Design review of a minibinder against a bacterial sugar fermentation stimulation protein C-terminal domain-containing protein

Target sequence: MDAELVPPLKAYGTRRAEVRYGEGSRADFLLSEPGLPDAWVEVKSVTLCRDDSLAEFPDSVTARGARHLAELGRMAAAGHRAMLIYCVQRTDCTDVTLARDIDPAYAAASDAARAQGLETIALGTHISPQGITVTGPLGQAS

Starting binder: GLSRRERYRRHILFLLLSQVMQNKNAAHRQKIIQQVKQAFSKKDIAEGLAAIKRKYGKYIPPAIYRRRKRQLLQ

In silico complex, binder last:
Amino acid sequence: MDAELVPPLKAYGTRRAEVRYGEGSRADFLLSEPGLPDAWVEVKSVTLCRDDSLAEFPDSVTARGARHLAELGRMAAAGHRAMLIYCVQRTDCTDVTLARDIDPAYAAASDAARAQGLETIALGTHISPQGITVTGPLGQAS
Amino acid sequence: GLSRRERYRRHILFLLLSQVMQNKNAAHRQKIIQQVKQAFSKKDIAEGLAAIKRKYGKYIPPAIYRRRKRQLLQ
Repeated sequence: MDAELVPPLKAYGTRRAEVRYGEGSRADFLLSEPGLPDAWVEVKSVTLCRDDSLAEFPDSVTARGARHLAELGRMAAAGHRAMLIYCVQRTDCTDVTLARDIDPAYAAASDAARAQGLETIALGTHISPQGITVTGPLGQAS
Repeated sequence: GLSRRERYRRHILFLLLSQVMQNKNAAHRQKIIQQVKQAFSKKDIAEGLAAIKRKYGKYIPPAIYRRRKRQLLQ
């Protein structure tokens, strides 16, 4: 993951992958920089799109995902930086939203974690047979 | 077993096929269908479509799945 494509993370010079935290959870990345709080980063792939250009997460009930949100929220409340990146793996979407009808518990956990300081960002991608590239931030609908 | 490069190509194919099945813009779908047919074998496409049906079949009307599968495998 190229931090330059995620503006809030540009200042971090050190990255560790697959870092354990909480009660058996594992963050996709832990970012560190002298003088900044550690940043705990989860990445979620988003592929479902039921309505126009609006990407949706999740595509099925994800109890583990809701648990991860609760743990990220606690990290944020403790003074760490916690970030969830929705990587939209579709070329045809402009926004991401929570599929509140598919997984209301995940949606509630996300709302609670954001109230505790969890940051969320959506990233778009271009996909072709040659590869996948990040194109930049997308909108977030509630 | 599958190499890392082969897994990445299968992932790309899965993503492209998901757009063929879910995107409502006919011109965009046809562009992707052409790209997939040029870049992937019919065997790989058939396997990817089975994976799409397993994961997203409940969101795709059966008649649409069958019609777009025919377009991809012609």

All structures and binding effects here are computed, not measured, and each verdict reflects how a prediction model rates the interface.

The first mutant replaces F with G at binder position 40, where a loop phenylalanine rests against target P129. It underperforms in silico. Glycine makes no lasting contact, and binder Q22 loses its hydrogen bond to target R90. Removing the ring probably uncovers the proline and loosens the loop.

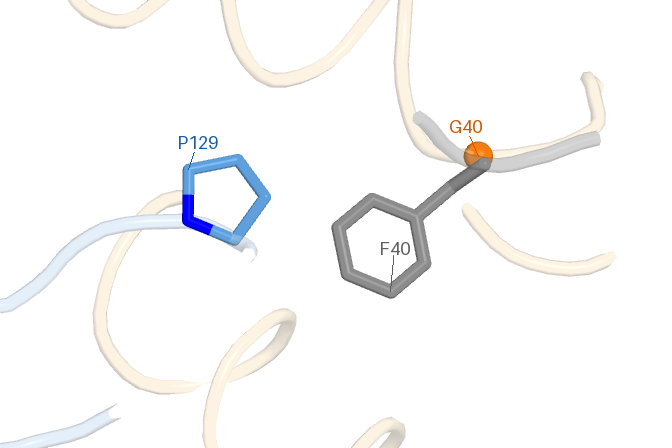
F to G at position 40 near target P129, with the old side chain gray, the new one orange and target residues blue. Each close-up shows one of several predicted models, with close polar atoms joined by dashes; a bond that most other predictions lack is treated as absent in the text.

The next mutant combines L to V at position 16, Q to F at 19, Q to F at 22 and A to E at 39. The leucine covers target I127, S128 and P129, which the alanine also touches, while the glutamines hydrogen-bond to target T91, C49 and R90. The set is predicted to be severely damaging. No reliable binding arrangement emerges, so no single replacement can be blamed.

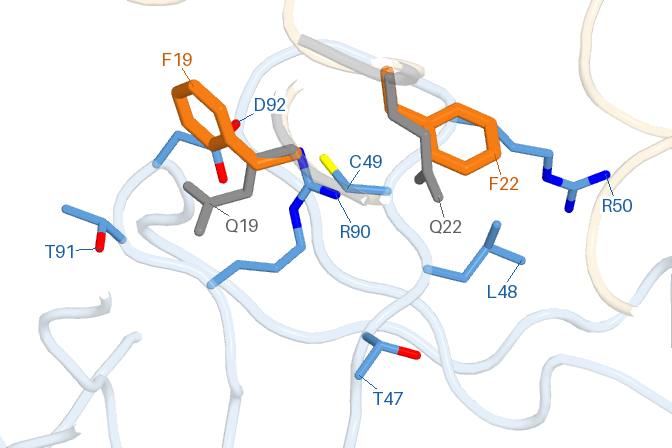
Q to F at positions 19 and 22, with target C49, R90 and T91.

Another mutant carries L to I at position 15, Q to L at 19, Q to I at 22 and N to K at 23. Binder L15 lies against target Q89, I127 and I132, and the other three hydrogen-bond around target C49 and R90 to D92. Binding is predicted to be greatly impaired. The model cannot place the binder with confidence, perhaps because so many polar links go at once.

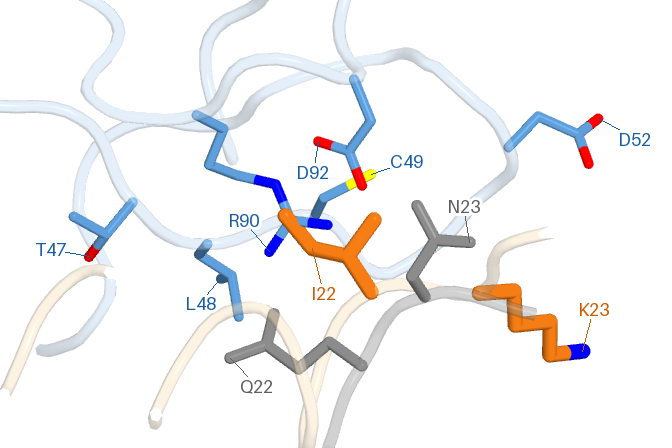
Q to I at position 22 and N to K at 23, laid onto the parent's pose near target C49, R90 and D92.

L to N at position 16 and Q to M at 19 alter the residues facing target I127 to P129 and the R90–T91 loop, respectively. This mutant is inferior by the score. Binder N16 hydrogen-bonds to the target S128 backbone, while M19 leans on target R90, T91 and I127. The new bond may be poor compensation for leucine's nonpolar cover, though the replacements are not separated.

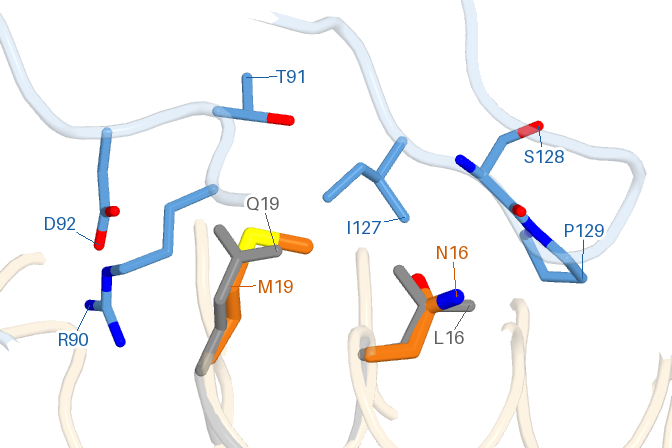
L to N at position 16 and Q to M at 19, with target R90, T91, I127 and S128.

L to F at position 15 and L to F at 16 change both leucines that meet target I127. The pair is predicted to strongly destabilize the complex. No dependable pose is found, and the rigid rings may be too bulky together.

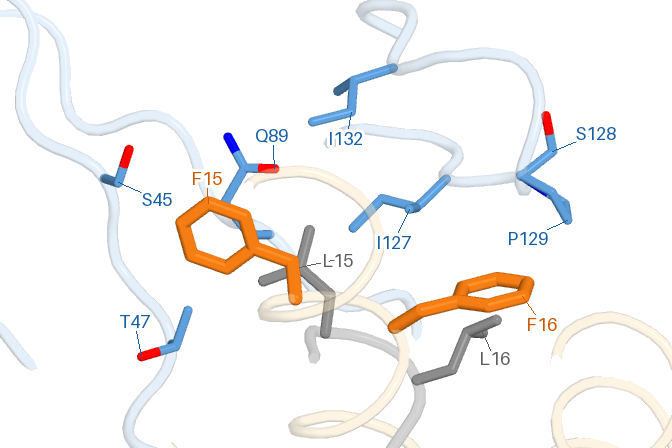
L to F at positions 15 and 16, with target Q89, I127, P129 and I132.

Y to E at position 59 replaces a binder tyrosine that contacts target L48, R50 and I102 and hydrogen-bonds to the target D59 backbone. Binding is predicted to be impaired. Glutamate finds no stable partner and the binder shifts, with its Y8 leaving target G131 and I132. The tyrosine likely helps hold the binder's orientation.

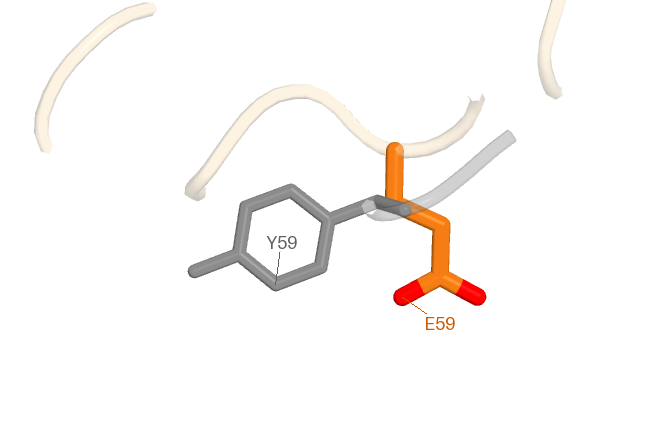
Y to E at position 59, with the old binder laid onto the new pose and no target residue close enough to draw.

I to A at position 12 trims a side chain nestled against target P129, G131 and I132. The mutant underperforms by a wide margin in silico. Alanine only grazes target I127 and S128, suggesting that this spot needs isoleucine's nonpolar bulk.

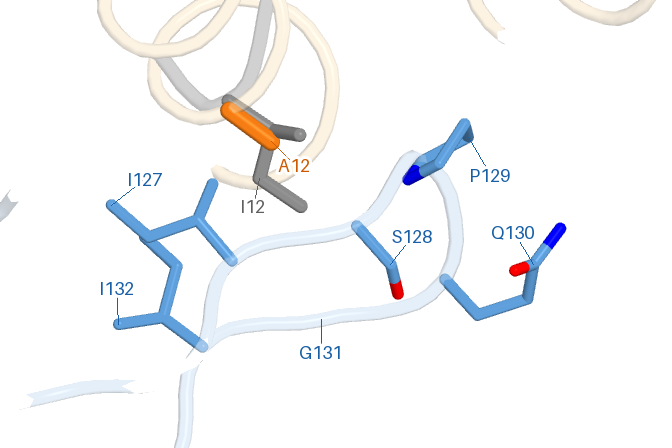
I to A at position 12, with target I127 through I132.

Q to V at position 19 replaces the glutamine that lies along target R90 and hydrogen-bonds to the T91 backbone. It is predicted to be tolerated, with little change. Valine touches target D92 instead, so that hydrogen bond appears dispensable. The parent sequence is kept.

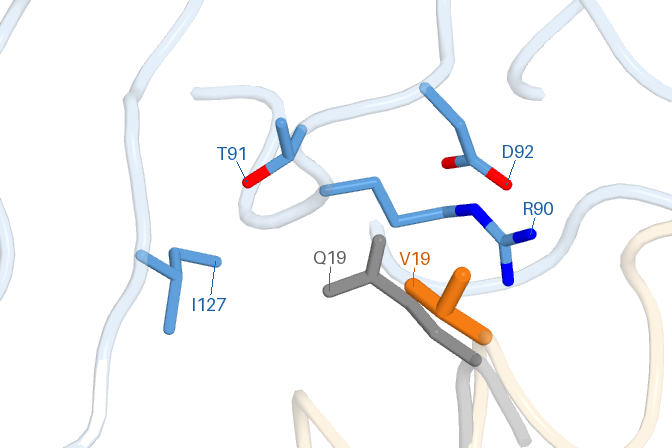
Q to V at position 19, with target R90, T91 and D92.

The next mutant has L to E at position 16, Q to M at 22, H to L at 28 and Y to E at 56. Binder L16 covers target I127 to P129, Q22 hydrogen-bonds to target C49 and R90, H28 has no regular partner, and Y56 hydrogen-bonds to target T47 and D59. It is far inferior by the score. The binder's placement becomes uncertain, plausibly because acids now face both a nonpolar patch and an aspartate.

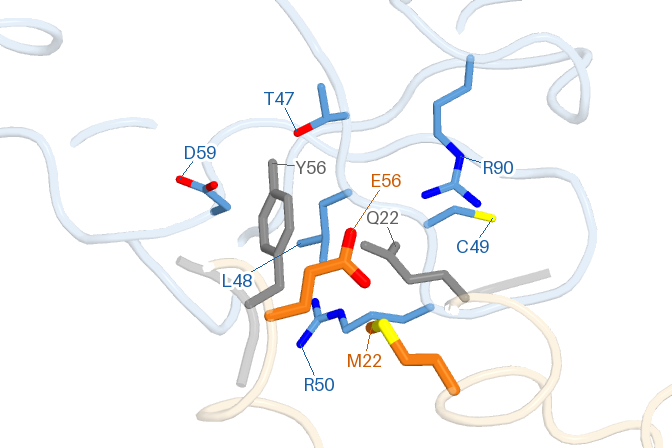
Y to E at position 56 and Q to M at 22, with target T47, C49, D59 and R90.

S to N at position 18 lengthens a residue that just brushes target R90. This is predicted to be advantageous, and the mutant becomes the parent sequence. Asparagine only lightly touches target T47 and R90, but binder Q19 and N23 gain hydrogen bonds to target T91, while H11 loses its bond to target Q89. The benefit may come from this rearrangement of neighbors.

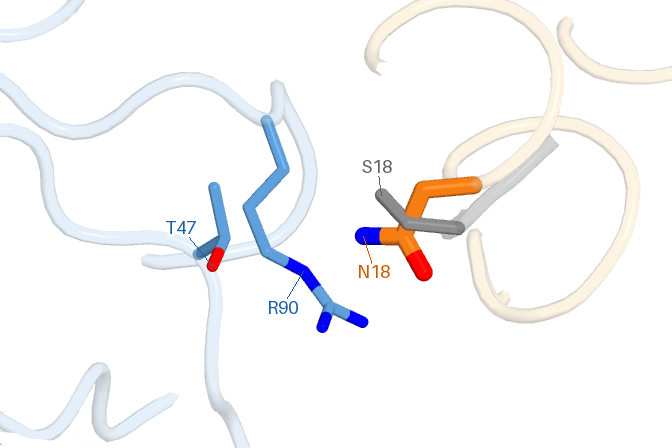
S to N at position 18, with target T47 and R90.

L to K at position 15, Q to I at 19, A to G at 39 and Y to M at 59 come together. The old residues meet target Q89 and I127, R90 and T91, P129, and L48 and R50, respectively. The mutant is predicted to badly destabilize the complex. No trustworthy pose results, and burying lysine against target I127 is one possible cause.

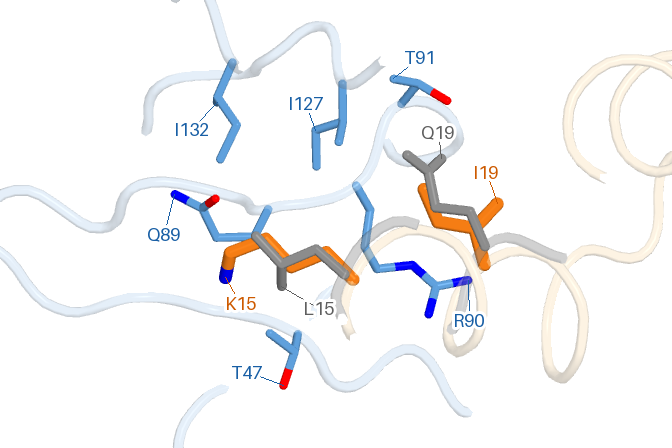
L to K at position 15 and Q to I at 19, with target Q89, R90, T91 and I127.

A to Y at position 39 and K to R at 55 change an alanine touching target P129 and a lysine salt-bridged to target D59. The mutant outperforms in silico and becomes the parent sequence. Tyrosine keeps the proline contact and adds a hydrogen bond to target Q130, arginine preserves the salt bridge, and binder K24 no longer sits near the like-charged target R90. Any of these could contribute.

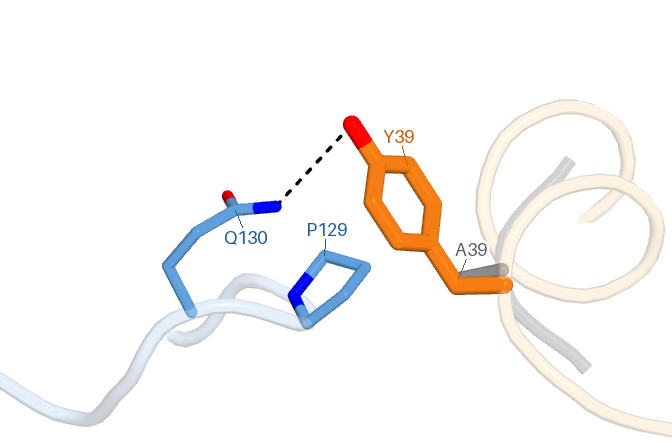
A to Y at position 39, with target P129 and Q130.

The next mutant makes R to I at position 4, H to F at 28, F to M at 40 and Y to G at 59. Binder R4 has no consistent contact, H28 now hydrogen-bonds to target T91, F40 meets target P129, and Y59 meets target L48. Binding is predicted to be heavily impaired. Binder F28 reaches target D92 and M40 still touches the proline, but I4 and G59 engage nothing. Losing the tyrosine is a likely contributor, given the glutamate result there.

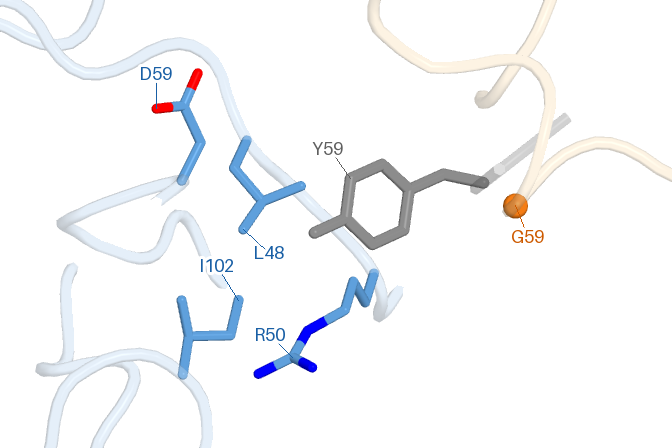
Y to G at position 59, with target L48, R50, D59 and I102.

I to S at position 12 and Q to W at 22 replace the isoleucine against target P129, G131 and I132 and a glutamine whose backbone now hydrogen-bonds to target R90. The pair is predicted to be highly damaging. Tryptophan keeps that bond and lies against target L48 and R90, but serine merely skims its surroundings. As with alanine, a small residue at 12 probably leaves a gap.

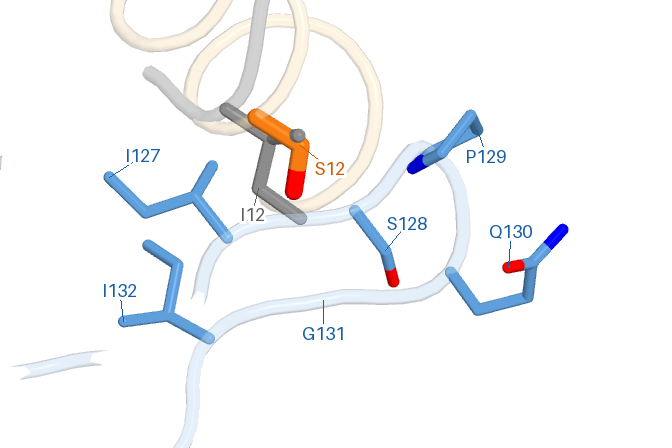
I to S at position 12, with target I127 through I132.

Q to L at position 35 and Y to F at 59 alter residues touching target P129 and L48, respectively. The mutant is inferior by the score. Leucine drops the proline contact, while phenylalanine sits against target L48, R50 and I102. Either the lost contact or the missing hydroxyl could be responsible.

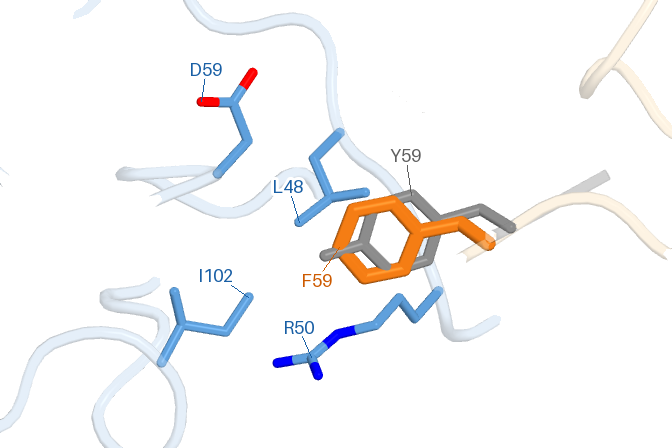
Y to F at position 59, with target L48, R50, D59 and I102.

Another mutant combines A to E at position 27, H to F at 28, K to E at 43 and A to E at 63. Only the histidine has a steady contact, its hydrogen bond to target T91. The set is predicted to improve binding and becomes the parent sequence. Binder F28 rests on target D92, and binder H11, L15 and Q22 regain links to target Q89, I132 and C49, respectively. The glutamates have no lasting target partners, and F28 also appeared in an underperforming mutant, so the source of the gain is unclear.

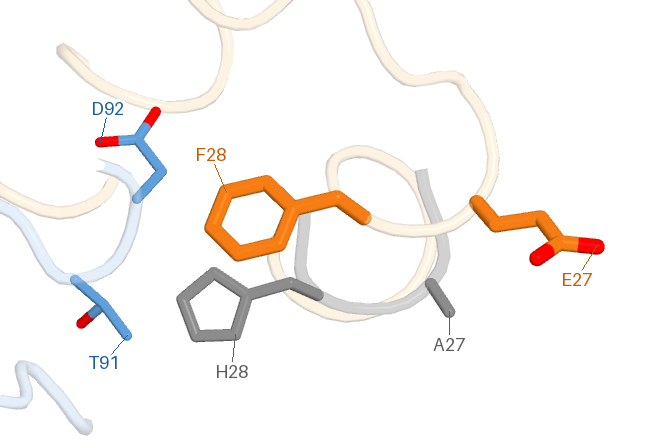
H to F at position 28 and A to E at 27, with target T91 and D92.

The next mutant has L to E at position 16, K to E at 24, F to G at 28 and Y to L at 39. These residues cover target I127 to P129, skirt R50, touch D92, and engage P129 and Q130, respectively. It underperforms sharply in silico. No credible pose forms, and a charge against the nonpolar patch is again a suspect.

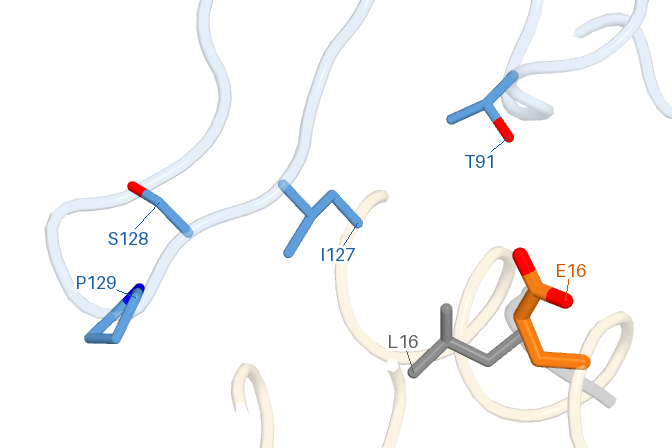
L to E at position 16, with target T91, I127, S128 and P129.

The best design carries N18, E27, F28, Y39, E43, R55 and E63. It is far superior to the start by the score, with a confidently predicted interface.

Final binder: GLSRRERYRRHILFLLLNQVMQNKNAEFRQKIIQQVKQYFSKEDIAEGLAAIKRRYGKYIPPEIYRRRKRQLLQ

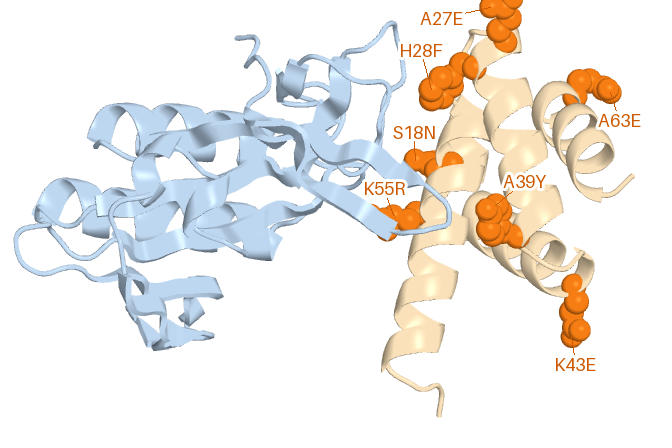
The final complex, with the target pale blue, the binder pale orange and side chains that differ from the start as orange spheres.

The predictions favor nonpolar cover over target I127 to I132, supplied by binder Y8, I12, L15 and L16, with Q35 and Y39 beside target P129. Shrinking I12 or removing the F40 ring is disfavored even alone. Every mutant altering L15 or L16 fares worse, although always with other replacements present.

Along target T47 to C49 and Q89 to D92, the favored design offers neutral hydrogen-bonding side chains at binder H11, N18, Q22 and N23, while position 19 accepts valine as well as glutamine. Around target L48 and D59, it has a positive residue at binder position 55 and tyrosines at 56 and 59. The predictions argue against small residues at 12, glycine at 40 and glutamate at 59 and, less directly, against charges at 15 or 16 and an acid at 56.